# Minibinder edits against the ferric uptake regulation protein

Target, ferric uptake regulation protein: MSYNTRQRELILDYIKKNAKKHLTADDIADALKAEQVGKTTVYRYLEKLCEQNIVRKFILSEGKSACYQYNDEQQCHDHFHMKCLKCGRLFHLECDHLKDIAAHISKMHDFTIDSSRTVFYGICGECSKKAPTAKEKSDI

Starting binder: GLAEYFKGMGMNEYELKMASDIAEEFIEKRLARDGRITPEILEEIADELVSDGEEAYADAPEDNPYSYEMKQTFDKIAQAVIRLARKMAAQ

Structure prediction before any mutation:
Amino acid sequence: MSYNTRQRELILDYIKKNAKKHLTADDIADALKAEQVGKTTVYRYLEKLCEQNIVRKFILSEGKSACYQYNDEQQCHDHFHMKCLKCGRLFHLECDHLKDIAAHISKMHDFTIDSSRTVFYGICGECSKKAPTAKEKSDI
Amino acid sequence: GLAEYFKGMGMNEYELKMASDIAEEFIEKRLARDGRITPEILEEIADELVSDGEEAYADAPEDNPYSYEMKQTFDKIAQAVIRLARKMAAQ
Repeated sequence: MSYNTRQRELILDYIKKNAKKHLTADDIADALKAEQVGKTTVYRYLEKLCEQNIVRKFILSEGKSACYQYNDEQQCHDHFHMKCLKCGRLFHLECDHLKDIAAHISKMHDFTIDSSRTVFYGICGECSKKAPTAKEKSDI
Repeated sequence: GLAEYFKGMGMNEYELKMASDIAEEFIEKRLARDGRITPEILEEIADELVSDGEEAYADAPEDNPYSYEMKQTFDKIAQAVIRLARKMAAQ
């Protein structure tokens, strides 16, 4: 078994054992410190688990780090998501109009949208209330 | 801290936390291996970060936004590490 495969198994097992908690990358790395699992490995594997819809990413208003939780139910993965380009938060998008659009695209354009992997990028309401800065223009 | 070297990169606090954690881990590994950090070692770290980001992106489904975001993060970390290397070399 490869070194990366073993570390990934340890990470996933820890997340499953703590499925009722919101875990940070720090929480996971600290718990697996004796197994020599570093934060970079944790961050990279969390990204893969999120794209596979095995783990769900949260932004908690009082937290300083993103939180992750094992996704026991697949129903949340049937919704579209929105991601704010300013704060990085990922929001659930529950909209019957988007379901109708997805059905139309399937029927009329022979294309099936993967809603759980579809993300609308934009600026959330909280970030839109803040004035843009010169730094944001130069970063584009 | 490393936060000043990410200035102007459009990072929110969660992205900055992740980027700093990754950068610190790469630097700590080289410090443990080599006994010190030099501008040349930081340049090697930056090259490694770019390569790791490219590998992660290449292994993911093409239109996966999470894989692209991780590659962008690694590229930003590499830029920050190069800024640190340049500041260290100027002293």

All structures and binding outcomes here are computed, not measured.

## 1. G10I+E25S+E69L

For the G10I+E25S+E69L mutant, the predicted verdict is a greatly impaired binder with no reliable placement. In the parent, here the starting binder, E25 of helix 2 hydrogen bonds to target T40 and the target's K39–T40 backbone. Binder G10 and E69 have no stable partners, so serine's short reach is the likeliest cause, though it is not isolated.

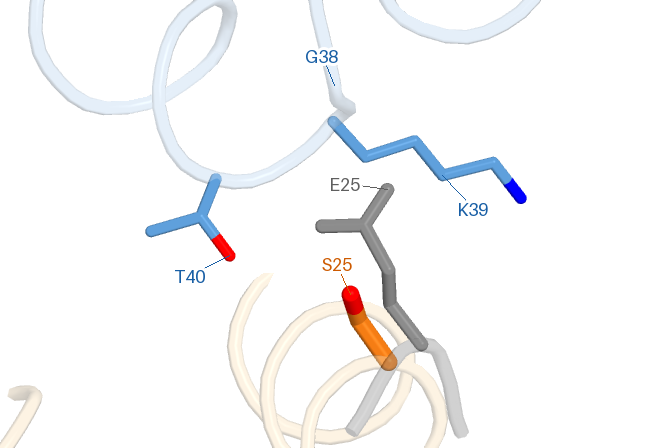
E25S beside target G38, K39 and T40, with the old side chain gray, the new one orange and target residues blue. Dashes in these pictures mark polar contacts in a single prediction; some don't hold up in repeat predictions, and the text doesn't count them.

## 2. M18I+Y66R

When M18I+Y66R enters the parent, predicted binding declines sharply, and the complex becomes uncertain. The parent's M18 rests on target Y43, and its loop residue Y66 lies against target E47 and E51. Disturbing either patch could be responsible.

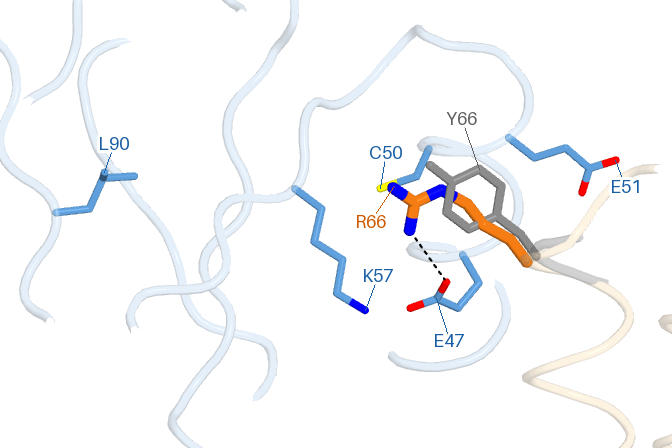
Y66R near target E47, C50, E51 and K57.

## 3. N64S+E69D

Against the target, N64S+E69D makes for a better predicted binder. Binder N64 only grazes target E51, whereas the smaller S64 settles against it. Binder Y66 also leaves target E47 and meets C50. Position 69 stays unengaged, so a closer loop fit is plausible, but neither edit can be credited alone. Both carry forward.

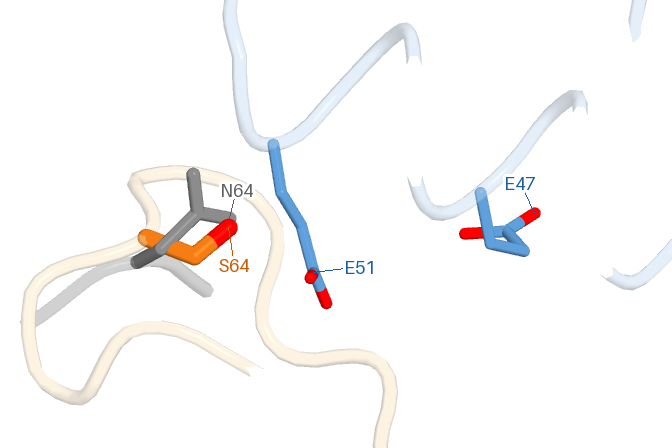
N64S beside target E47 and E51.

## 4. F26L+Y66F

If F26L+Y66F is introduced, the computed verdict is severe impairment, without a dependable bound structure. In the parent, F26 brushes target T40 and Y66 leans on target C50. Those contacts do not reveal whether the lost ring or the lost hydroxyl matters.

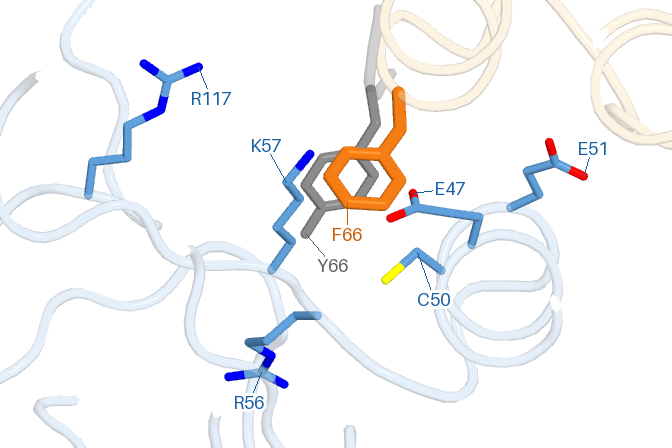
Y66F near target E47, C50, E51 and K57.

## 5. M70E

M70E is a large predicted regression from the parent, and the mutant cannot be placed with confidence. Binder M70, in helix 4, lies across target R44 and E47. Glutamate could pair with the arginine, but burying a charge beside acidic E47 probably costs more than it returns.

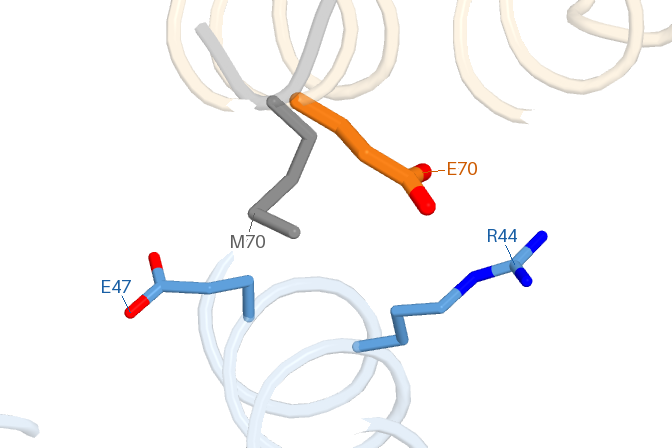
M70E laid onto the parent's pose, beside target R44 and E47.

## 6. N12L+D52E+Y66N

With N12L+D52E+Y66N, affinity is expected to increase. Binder D52 in helix 3 hardly reaches target R44, while the longer E52 lies against it and forms a salt bridge. Binder L12 begins to graze target G63, and N66 meets target E51 where tyrosine met C50. Binder Y14 gains a backbone hydrogen bond to target G63 and trades target K64 for K57, as binder E13 picks up K64. Any of these changes may contribute, and the mutant becomes the parent.

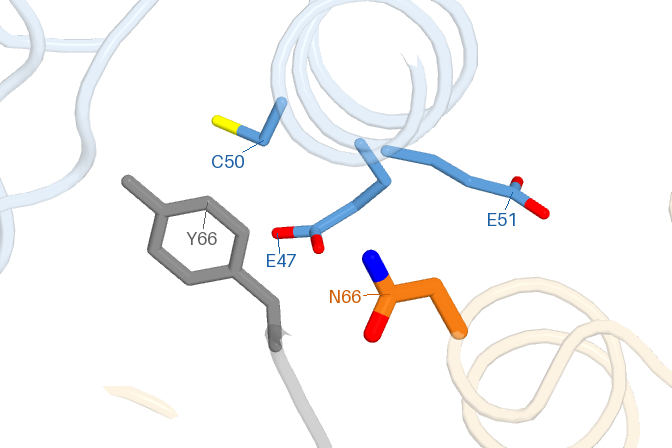
Y66N near target E47, C50 and E51, with the old binder laid onto the new pose.

## 7. L12F+S67N

For L12F+S67N, the predicted verdict is a roughly equivalent binder. Binder F12 skims target G63 just as leucine does, and N67 gives up only a faint touch on target E51. Little changes at the interface, and the parent stays.

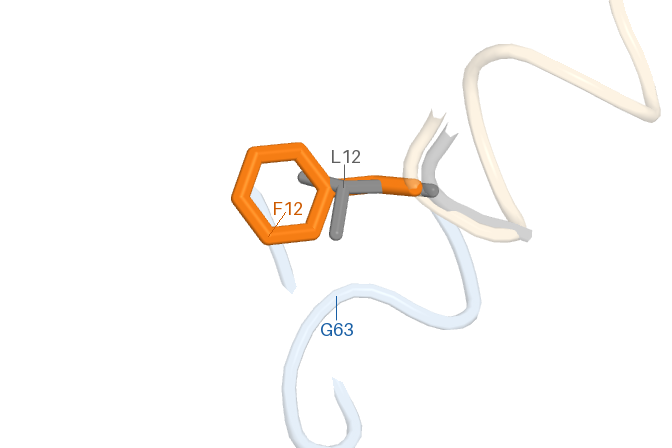
L12F beside target G63.

## 8. K17I+I22M

When K17I+I22M is introduced, modelled binding falls steeply and no trustworthy pose emerges. The parent's K17 forms a salt bridge with target D26, and its I22 nestles against target T40 and Y43. Isoleucine cannot keep the charge pair, and the longer methionine may fit poorly, but the effects are not separated.

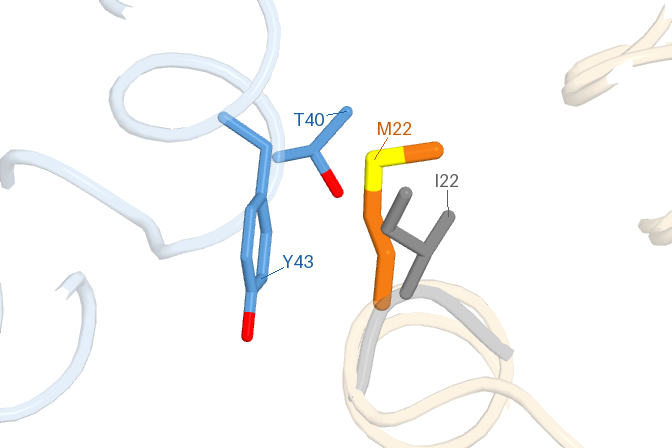
I22M laid onto the parent's pose, beside target T40 and Y43.

## 9. P61E

P61E makes for a better binder in the prediction. The binder's loop proline simply rests on target E51. Glutamate keeps that contact despite the like charge, and adds a salt bridge to target K48, a hydrogen bond to Q52 and a backbone hydrogen bond to E51. Binder L12 also closes on target G63. The gain may come from these contacts or from freeing the backbone of proline's constraint. E61 carries forward.

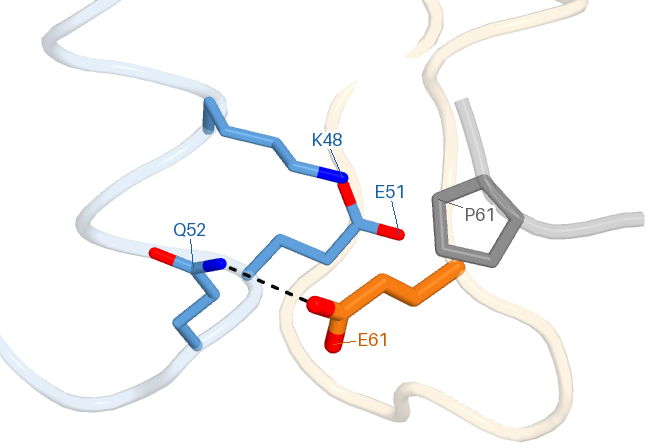
P61E beside target K48, E51 and Q52.

## 10. E13Q+E52P

If E13Q+E52P is introduced, the computed verdict is impairment. Binder Q13 loses the backbone hydrogen bond to target G63 and most of its contact with K64. Binder P52 gives up the salt bridge to target R44 and may distort helix 3. The binder shifts, and new hydrogen bonds to target N4, R44 and K48 apparently fail to compensate.

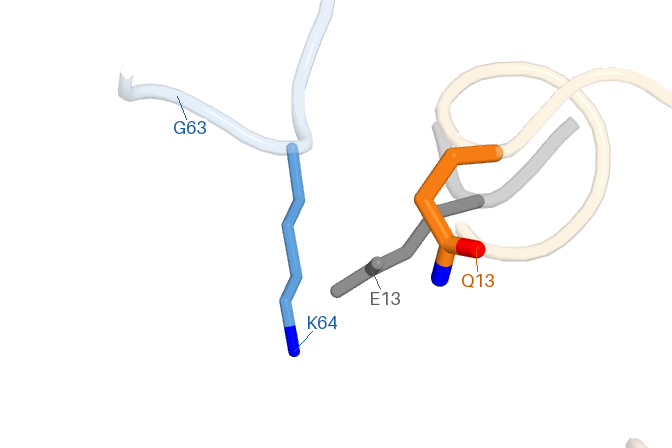
E13Q beside target G63 and K64.

## 11. K17M

K17M is a large predicted step back from the parent. Binder M17 lies against target K64, and the salt bridge to target D26 is gone. Binder L12 and E13 also lose or rearrange their contacts around target G63. The charge pair seems worth more than any repulsion between the lysine and nearby target K39.

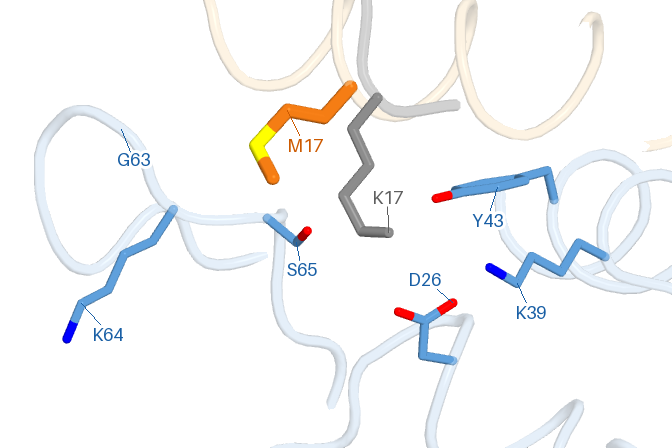
K17M near target D26, K39, Y43 and K64.

## 12. K17M+E25Q+A56S

With K17M+E25Q+A56S, affinity is expected to drop greatly, and the binding geometry is unresolved. K17M, already damaging alone, removes the partner of target D26. Neutral Q25 may hold the target's K39–T40 backbone less well than glutamate, while the parent's A56 only brushes target R44. What those two edits add is unknown.

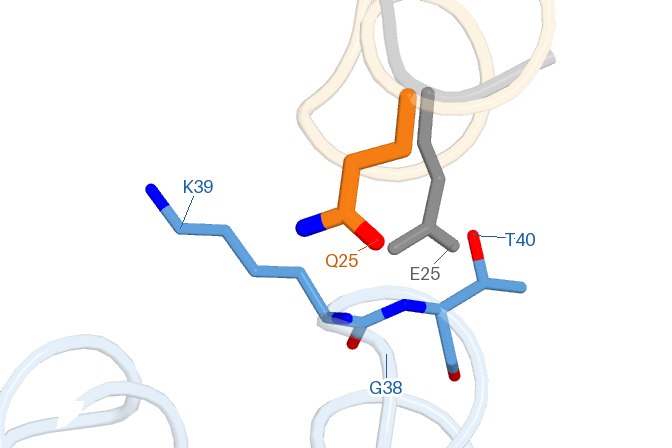
E25Q laid onto the parent's pose, beside target G38, K39 and T40.

## 13. E55Y+D59W

For E55Y+D59W, the predicted verdict is a greatly impaired binder. The parent's E55 and D59 form salt bridges with target R44 and R8, respectively, and D59 makes a backbone hydrogen bond to target K48. Binder Y55 finds no lasting partner, W59 spreads over target Y3, R8 and R44, and binder E61 lets go of target E51. Aromatic bulk appears a poor substitute for charge on this basic surface.

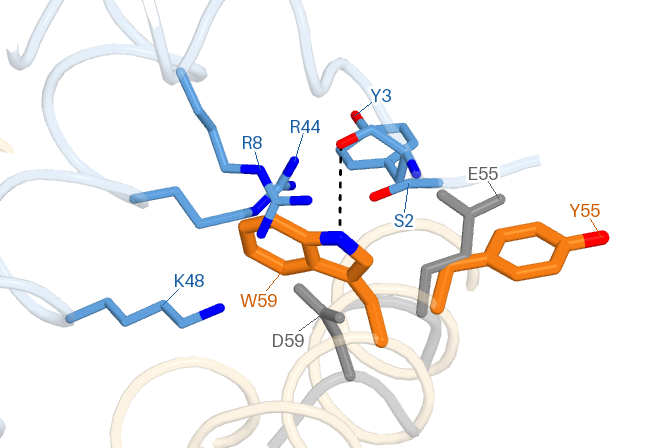
E55Y+D59W near target Y3, R8, R44 and K48, with the old binder laid onto the new pose.

## 14. Y68K+M70L

When Y68K+M70L enters the parent, predicted binding declines. Binder Y68 lies against target E47, but K68 does not engage it despite the opposite charge. Binder L70 keeps methionine's contacts with target R44 and E47. That points toward the lost ring, although a poorer leucine fit remains possible.

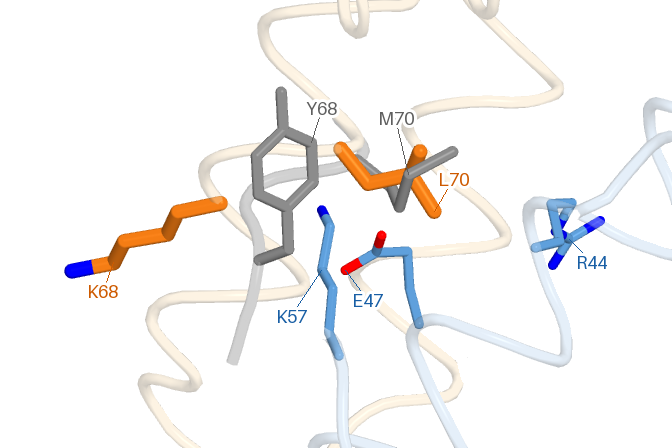
Y68K+M70L near target R44, E47 and K57.

## 15. E61M

Against the target, E61M makes for an essentially unchanged predicted binder. Binder M61 keeps none of glutamate's contacts with target K48, E51 and Q52, so the contacts do not explain the result. The earlier gain here may owe more to removing proline than to adding charge. The parent keeps E61.

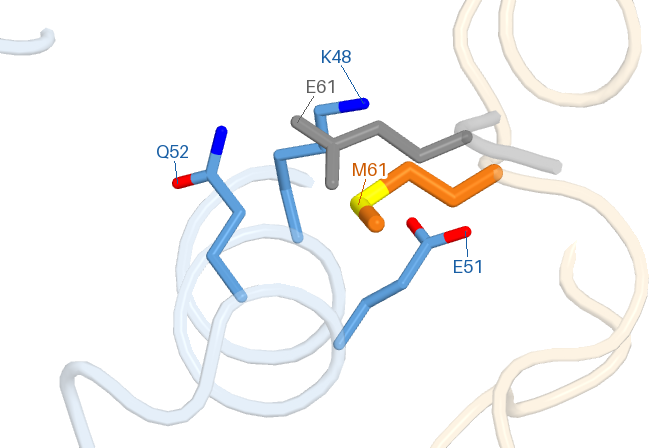
E61M beside target K48, E51 and Q52.

## 16. L12I+E61I

If L12I+E61I is introduced, the modelled verdict is impairment. Binder I61 still holds target E51 but loses K48 and Q52. Binder I12 comes away from target G63, E13 loses its backbone bond there, and Y14 no longer rests on target K57 or G63. Since position 61 tolerates methionine, β-branching at 12 is a reasonable suspect, though branching at 61 could also hurt.

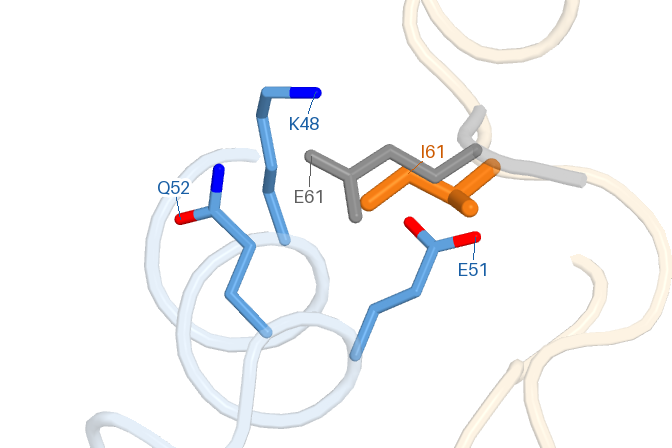
E61I beside target K48, E51 and Q52.

## 17. E55Y

E55Y alone is a predicted regression from the parent. Binder Y55 replaces the salt bridge to target R44 with a glancing contact, and binder E52 sits less closely against that arginine. The decline is milder than with E55Y+D59W, suggesting that D59W adds its own cost.

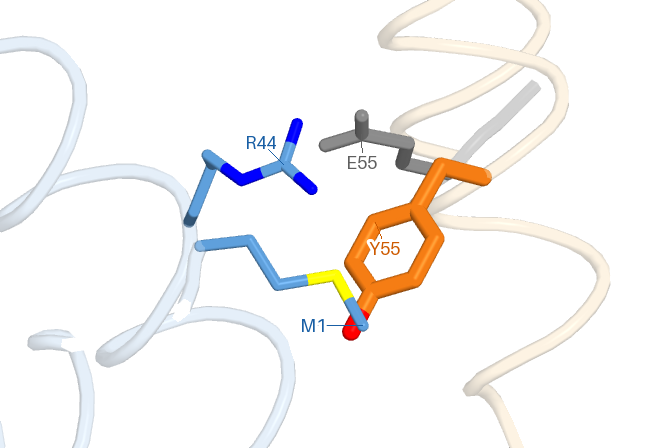
E55Y beside target M1 and R44.

## The best design

Mutant 9 is the best overall, carrying N12L+D52E+P61E+N64S+Y66N+E69D. It is predicted to bind far better than the starting binder, with a confidently modelled interface.

Final binder: GLAEYFKGMGMLEYELKMASDIAEEFIEKRLARDGRITPEILEEIADELVSEGEEAYADAEEDSPNSYDMKQTFDKIAQAVIRLARKMAAQ

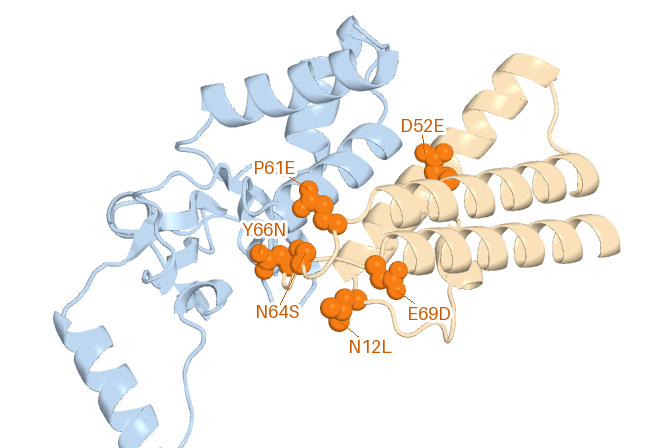
The final complex, with the target pale blue, the binder pale orange and side chains that differ from the start as orange spheres.

## What this target wants

On binder helix 2, the predictions favor lysine at 17 to pair with target D26. They also appear to favor glutamate at 25 for the target's K39–T40 backbone, and hydrophobic M18 and I22 on target Y43, though these positions change only alongside others. Binder Y14 and D21 are never edited but have extensive modelled contacts, Y14 along the target's K57–A66 segment and D21 with target K39 and Y43.

On helix 3, the predictions favor acidic side chains: binder E52 and E55 for target R44, and D59 for target R8. Nonpolar binder M70 and F74 also cover target R44, while aromatic Y68 meets target E47. The binder's loops allow some freedom, with glutamate or methionine preferred over proline at 61, leucine or phenylalanine accepted at 12, and small polar residues at 64 and 66 in the best design.

The predictions argue against removing the charge at binder position 17, putting an acid at 70, or replacing helix 3's acids with aromatics. Less certainly, they also disfavor proline at 52, isoleucine at 12 and lysine at 68.